Scientist: The target is a type II toxin-antitoxin system VapC family toxin from a Candidatus Bathyarchaeota archaeon: MNTIVVDASIVAKWYIAEDDSEKAIQIRDAYSSGKITISSPTLLIYEIGSTLTKHPSFTSEDSAAAFKSLLDLGLNLRDFTDPQLLGKIFRISRELQVTFYDATYVALAKEYDAKLITADEGLHNKIKEYCNSQLLSEVKPEELIG

The starting design is a 71-residue minibinder: MSRRRPRTPAEQRRAVQLSLFWGDIFFEKSRARGDPELRAEARALIDEAAAEADPDDEDILRRIEFQARRV

Predicted structure:
């Protein structure tokens, strides 16, 4: 069973209808049906909370419902309190010129030897020579099932 | 006596977003519980979104088509 890493740009599309959001949902569907596993930093939860809070279409009740739905999925969320892993994150951030937050996703993808799916083209371009990164626009969800 | 103001395009898009959002929430719950009533609620919300969507909003239309197909 393949493990993939998704960032907040993917998960936001589960709840907000925008470009390629149907592809993003197909990834969640593959996870929910047991065809893939999804791992991400625990940071993901806070990034989505911020996104839902700021979105003009949602009341606080709507945002809380989406947040509960996300937590109920039971994604494999990883904390980064291990000093060796933190050291890798800092090195990735500096060498690839990405934020510390983005570097947590990259470090996790490397740890699992997993594909990192993102809708952020700028991030993808900075990391694609370092890890197995794929833009959501280029994903064929049926090929994720391995 | 009822008097109705037409929604602005922004208000209409917001309503469609919320229908798709709640349609997704109910669909996910129906999958987790095996509950046909929740699936029917999801279908109704997606049908409402389809009836009200701007025909030129390609992102919304693709999302609607996808959600409609799986319910």

How does it sit?

Colleague: Its helix 1 lies across the target's Y15, F58, D62 and A66, while helix 3 runs along the target's stretch from K13 to D29. All structures and binding effects here are computed, not measured.

Scientist: Binder R33, in helix 1, has no steady target contact. If we make R33->T, do we lose predicted affinity?

Colleague: No, we're predicted to gain it. Threonine makes no steady contact either, so the interface doesn't explain why. This variant becomes the template, the best design so far, on which further mutations are made.

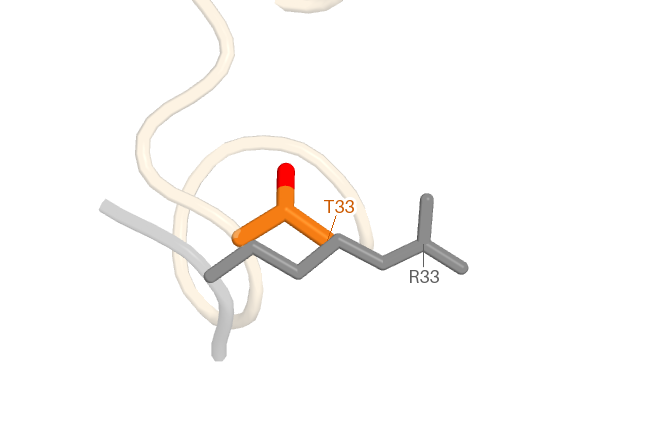
R33->T, with the old side chain gray and the new one orange; target residues, blue in these close-ups, are too distant to be drawn here. Throughout, dashed lines are the polar contacts of just the one model drawn; the text follows the consensus of the predictions, so the two can differ.

Scientist: Binder R63, in helix 3, hydrogen-bonds to the target's S21 and the backbone of K13, W14 and I16, and rests against its A17 and I25. Would R63->S make the binder better?

Colleague: Probably not; it looks far worse. Serine only grazes target A17. It is presumably too short to replace arginine, whose tip donates several hydrogen bonds at once.

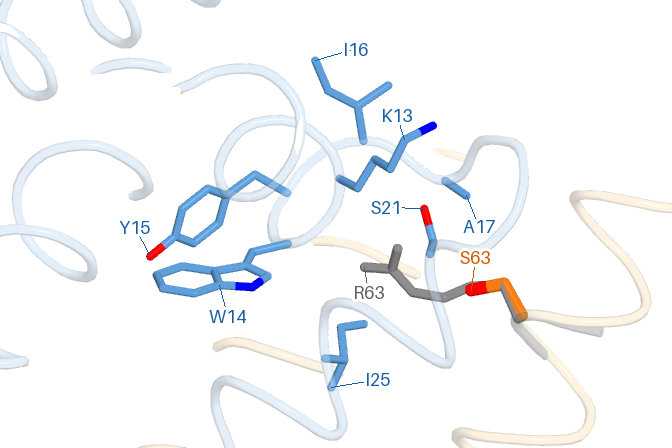
R63->S beside target K13, W14, I16, A17, S21 and I25.

Scientist: Binder Q17, in helix 1, touches target I16 and A17 and hydrogen-bonds to the A17 backbone. Is Q17->N worth synthesizing if I'm going by predicted affinity?

Colleague: No, it's predicted to bind worse. Asparagine keeps the A17 contacts but loses I16, suggesting that glutamine's extra carbon helps it fit this loop.

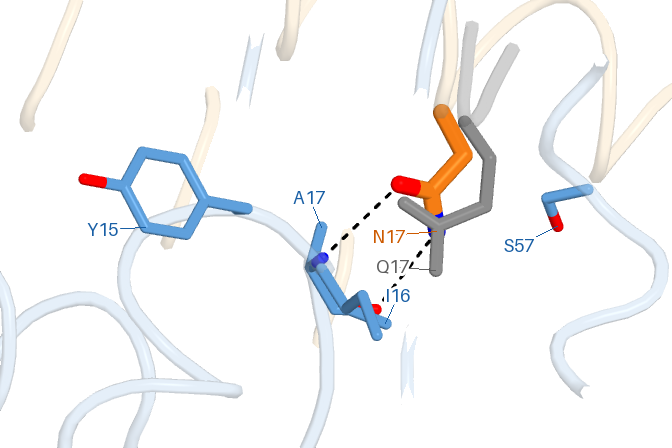
Q17->N near target I16 and A17.

Scientist: Binder R62, in helix 3, lies against target E22 and forms a salt bridge. Would swapping the template for R62->Y improve our hit?

Colleague: No, it's a predicted setback. Tyrosine hardly reaches E22, and a neutral ring likely suits this acidic patch less than a flexible, positive side chain.

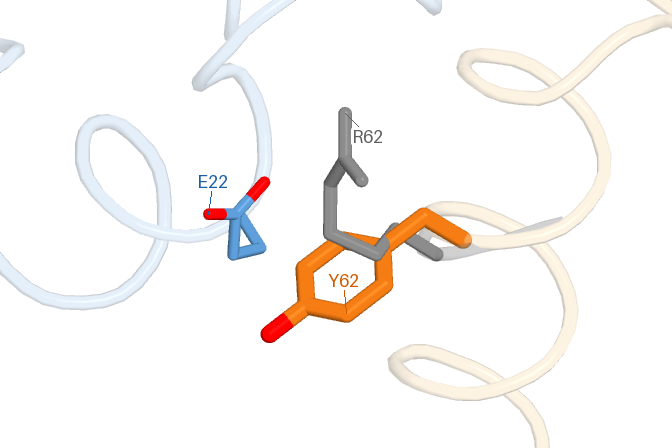
R62->Y beside target E22.

Scientist: Binder R70, late in helix 3, pairs with target D29 but sits near the like-charged target R28. How's binding affected by R70->H?

Colleague: Negatively, in the prediction. Histidine only brushes D29. Being shorter and mostly neutral, it probably can't stand in for the salt bridge.

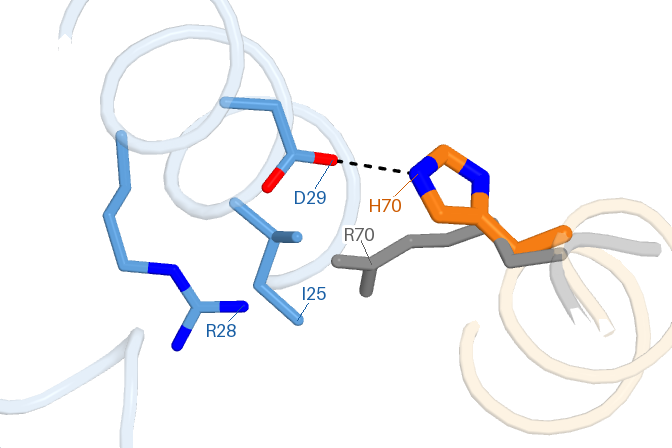
R70->H near target R28 and D29.

Scientist: Is R70->M, replacing that same partner of target D29, worth pursuing?

Colleague: No, it's expected to bind worse. Methionine rests against D29 without a charge to pair with it, and binder F66 loses touch with target E22. Both replacements suggest the salt bridge outweighs any repulsion from target R28.

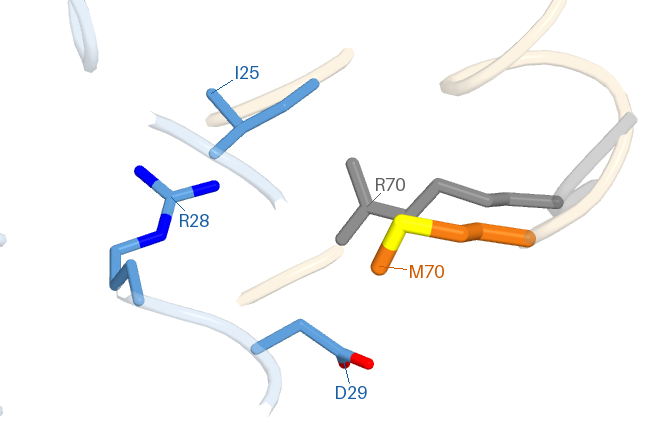
R70->M near target R28 and D29.

Scientist: Binder D59, in helix 3, touches target E18 and D19 and hydrogen-bonds to the D19 backbone, close to that residue's negative charge. Is D59->V expected to cost us affinity?

Colleague: No, predicted affinity rises. Valine keeps the contact with E18, and removing an acid beside an acidic loop probably more than pays for the lost hydrogen bond. D59->V joins R33->T in the template.

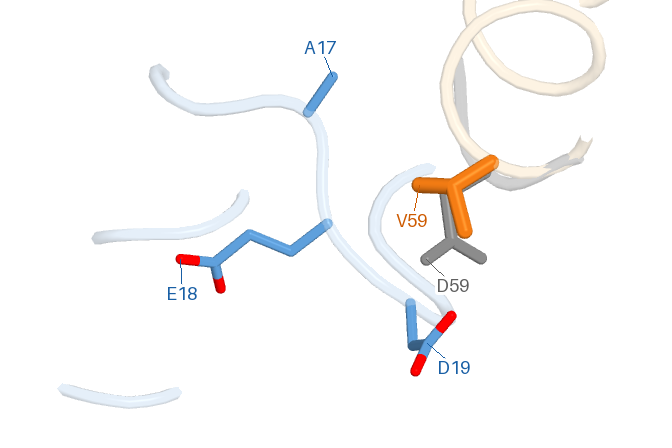
D59->V beside target E18 and D19.

Scientist: The binder's I25, in helix 1, rests on target Y15. Would I25->L make the binder better?

Colleague: Probably not; it looks unchanged. Leucine keeps Y15 and adds target A65, but the two similar hydrophobic side chains seem to serve equally well. Isoleucine stays.

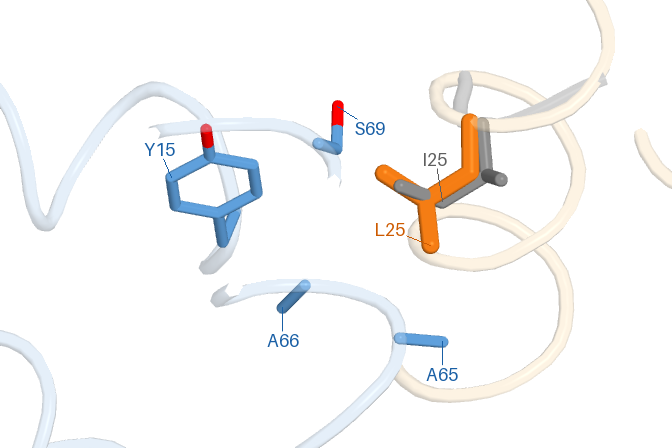
I25->L near target Y15 and A65.

Scientist: Binder E28, in helix 1, lies against target R28 in a salt bridge, with the like-charged target D29 nearby. Is E28->Q worth synthesizing?

Colleague: Probably not; predicted binding is about the same. Glutamine still touches R28 and hydrogen-bonds to target S69. That bond and the relief from D29 may offset the lost salt bridge.

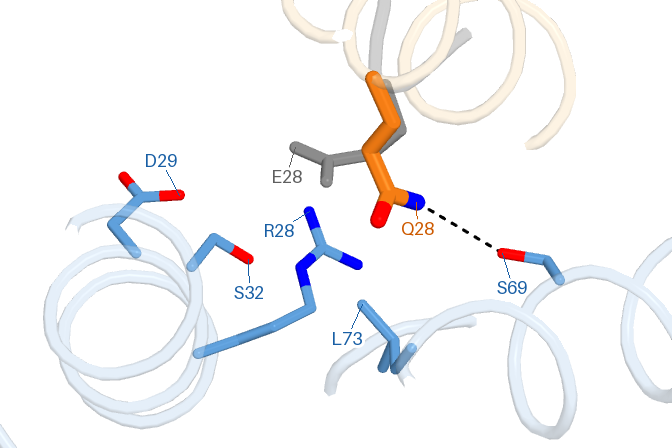
E28->Q near target R28, D29 and S69.

Scientist: Would trading that glutamate and its salt bridge for E28->W improve our hit?

Colleague: No, it's a large predicted setback. The binder no longer settles into a reliable placement, so there are no contacts to interpret. The bulky ring may not fit this polar spot.

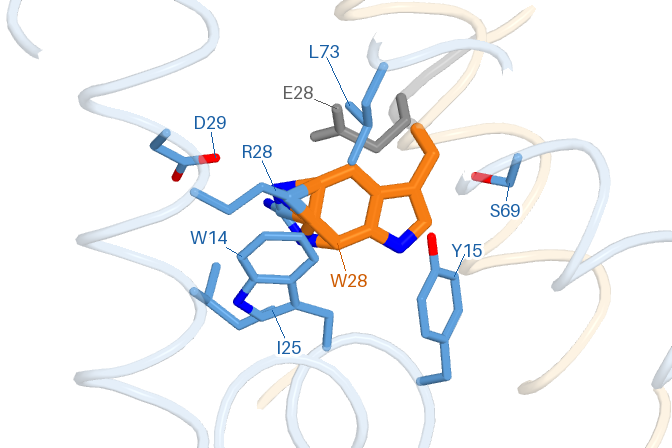
E28->W with target Y15, R28, D29 and S69 among the surrounding residues.

Scientist: In the current template, binder R62 forms salt bridges with target D19 and E22. How's binding affected by R62->K?

Colleague: It isn't, really, as modelled. Lysine touches E22 without either bridge. Since tyrosine did worse, positive charge near these acids may matter more than an exact pairing. We keep arginine.

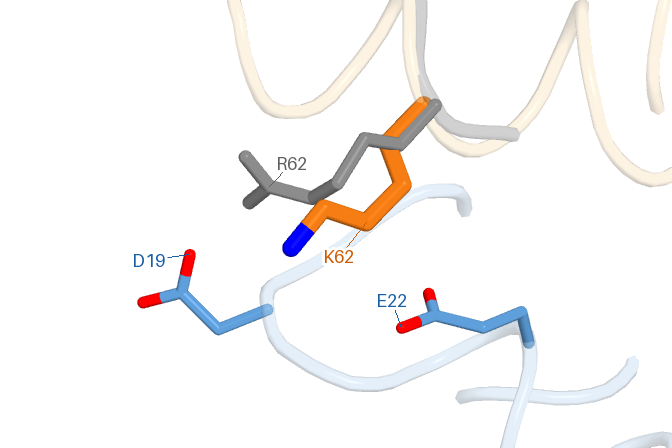
R62->K near target D19 and E22.

Scientist: Binder R13, in helix 1, only skims target A17. Is R13->Y worth pursuing?

Colleague: Not for binding, which is predicted to stay level. Tyrosine skims A17 too, so this position probably contributes little.

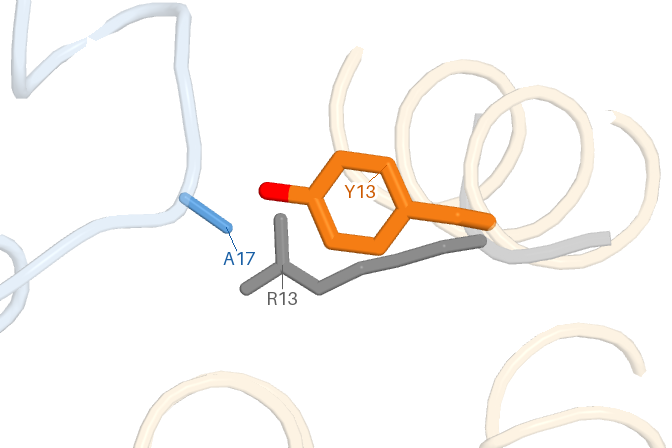
R13->Y near target A17.

Scientist: Binder F66, in helix 3, covers the target's E22, I25 and Q26. If we make F66->Y, do we lose modelled affinity?

Colleague: No, predicted affinity is kept. The ring stays on I25 and Q26, giving up E22 and gaining a hydrogen bond to target D29. It looks like an even trade, so phenylalanine remains.

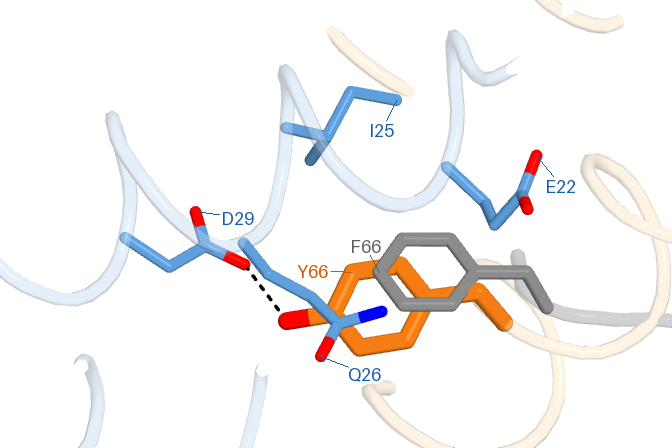
F66->Y beside target E22, I25, Q26 and D29.

Scientist: Back to binder E28, paired with target R28 and close to D29. Would E28->R make the binder better?

Colleague: Probably not; it looks worse. The new arginine hydrogen-bonds to target S69 but faces the positive target R28, and binder R31 loses its salt bridge to target D29. Since neutral glutamine was tolerated, repulsion is the likely problem.

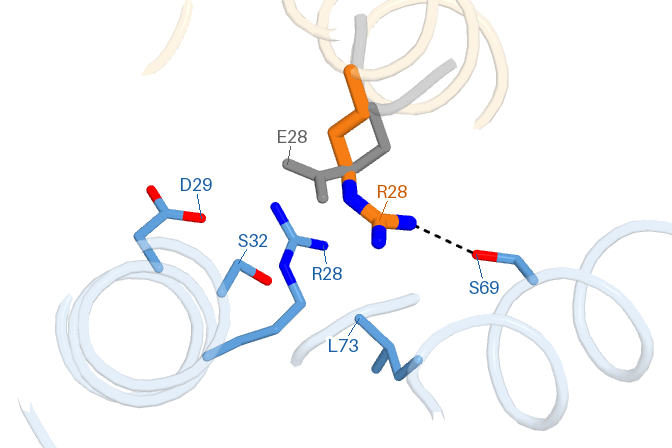
E28->R near target R28, D29 and S69.

Scientist: Binder F21, in helix 1, nestles against target Y15, F58, D62 and A66. Is F21->M worth synthesizing?

Colleague: Yes, it's predicted to bind more tightly. Methionine keeps the same partners, and the binder's I25 gains target A65 and A66, though binder W22 no longer leans on D62. A flexible chain may let the helix seat better than a rigid ring does. The template takes F21->M.

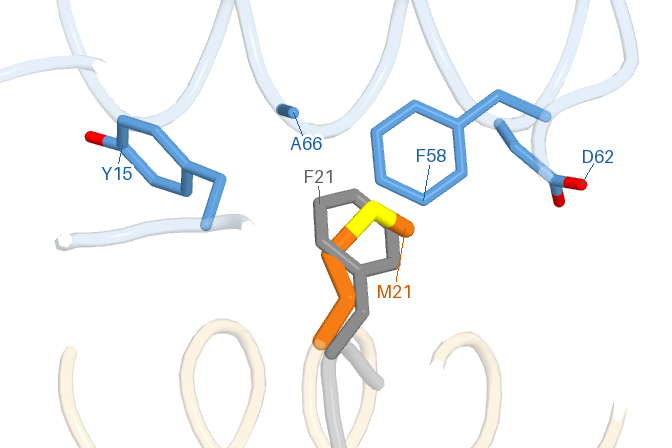
F21->M among target Y15, F58, D62 and A66.

Scientist: With binder M21 now touching those residues, would M21->L improve our hit?

Colleague: No, it's predicted to be a lateral change. Leucine holds Y15, F58 and D62, while both it and the binder's I25 lose target A66. Either aliphatic side chain seems to suit the site, and methionine stays.

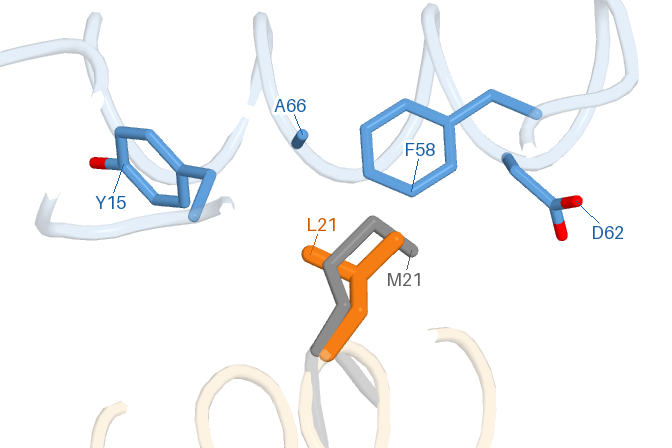
M21->L among target Y15, F58, D62 and A66.

Scientist: Which design comes out best overall?

Colleague: The one carrying F21->M + R33->T + D59->V, predicted to bind far better than the start, with a confidently modelled interface. Its sequence is: MSRRRPRTPAEQRRAVQLSLMWGDIFFEKSRATGDPELRAEARALIDEAAAEADPDDEVILRRIEFQARRV

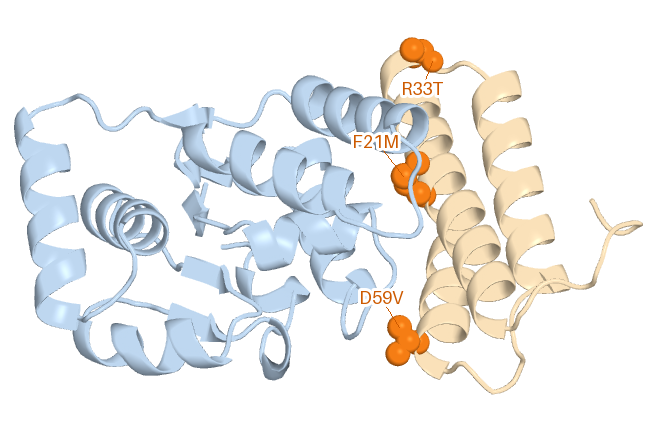
The final complex, with the target pale blue, the binder pale orange and the mutated side chains as orange spheres.

Scientist: So what does this target want from a binder?

Colleague: On the binder's helix 3, the predictions favor arginine at 63, reaching the target backbone around K13 to I16, and at 70, paired with target D29. They favor a positive side chain at 62 by target E22, valine over aspartate at 59 by the acidic loop, and an aromatic ring at 66 over the target's I25 and Q26.

On helix 1, they favor glutamine at 17, methionine or leucine at 21 against target Y15 and F58, isoleucine or leucine at 25, and glutamate or glutamine at 28 facing target R28. Threonine is preferred at 33, for no evident interface reason. The changes to avoid are shortening binder 17 or 63, removing the positive charge at 62 or 70, and putting tryptophan or arginine at 28.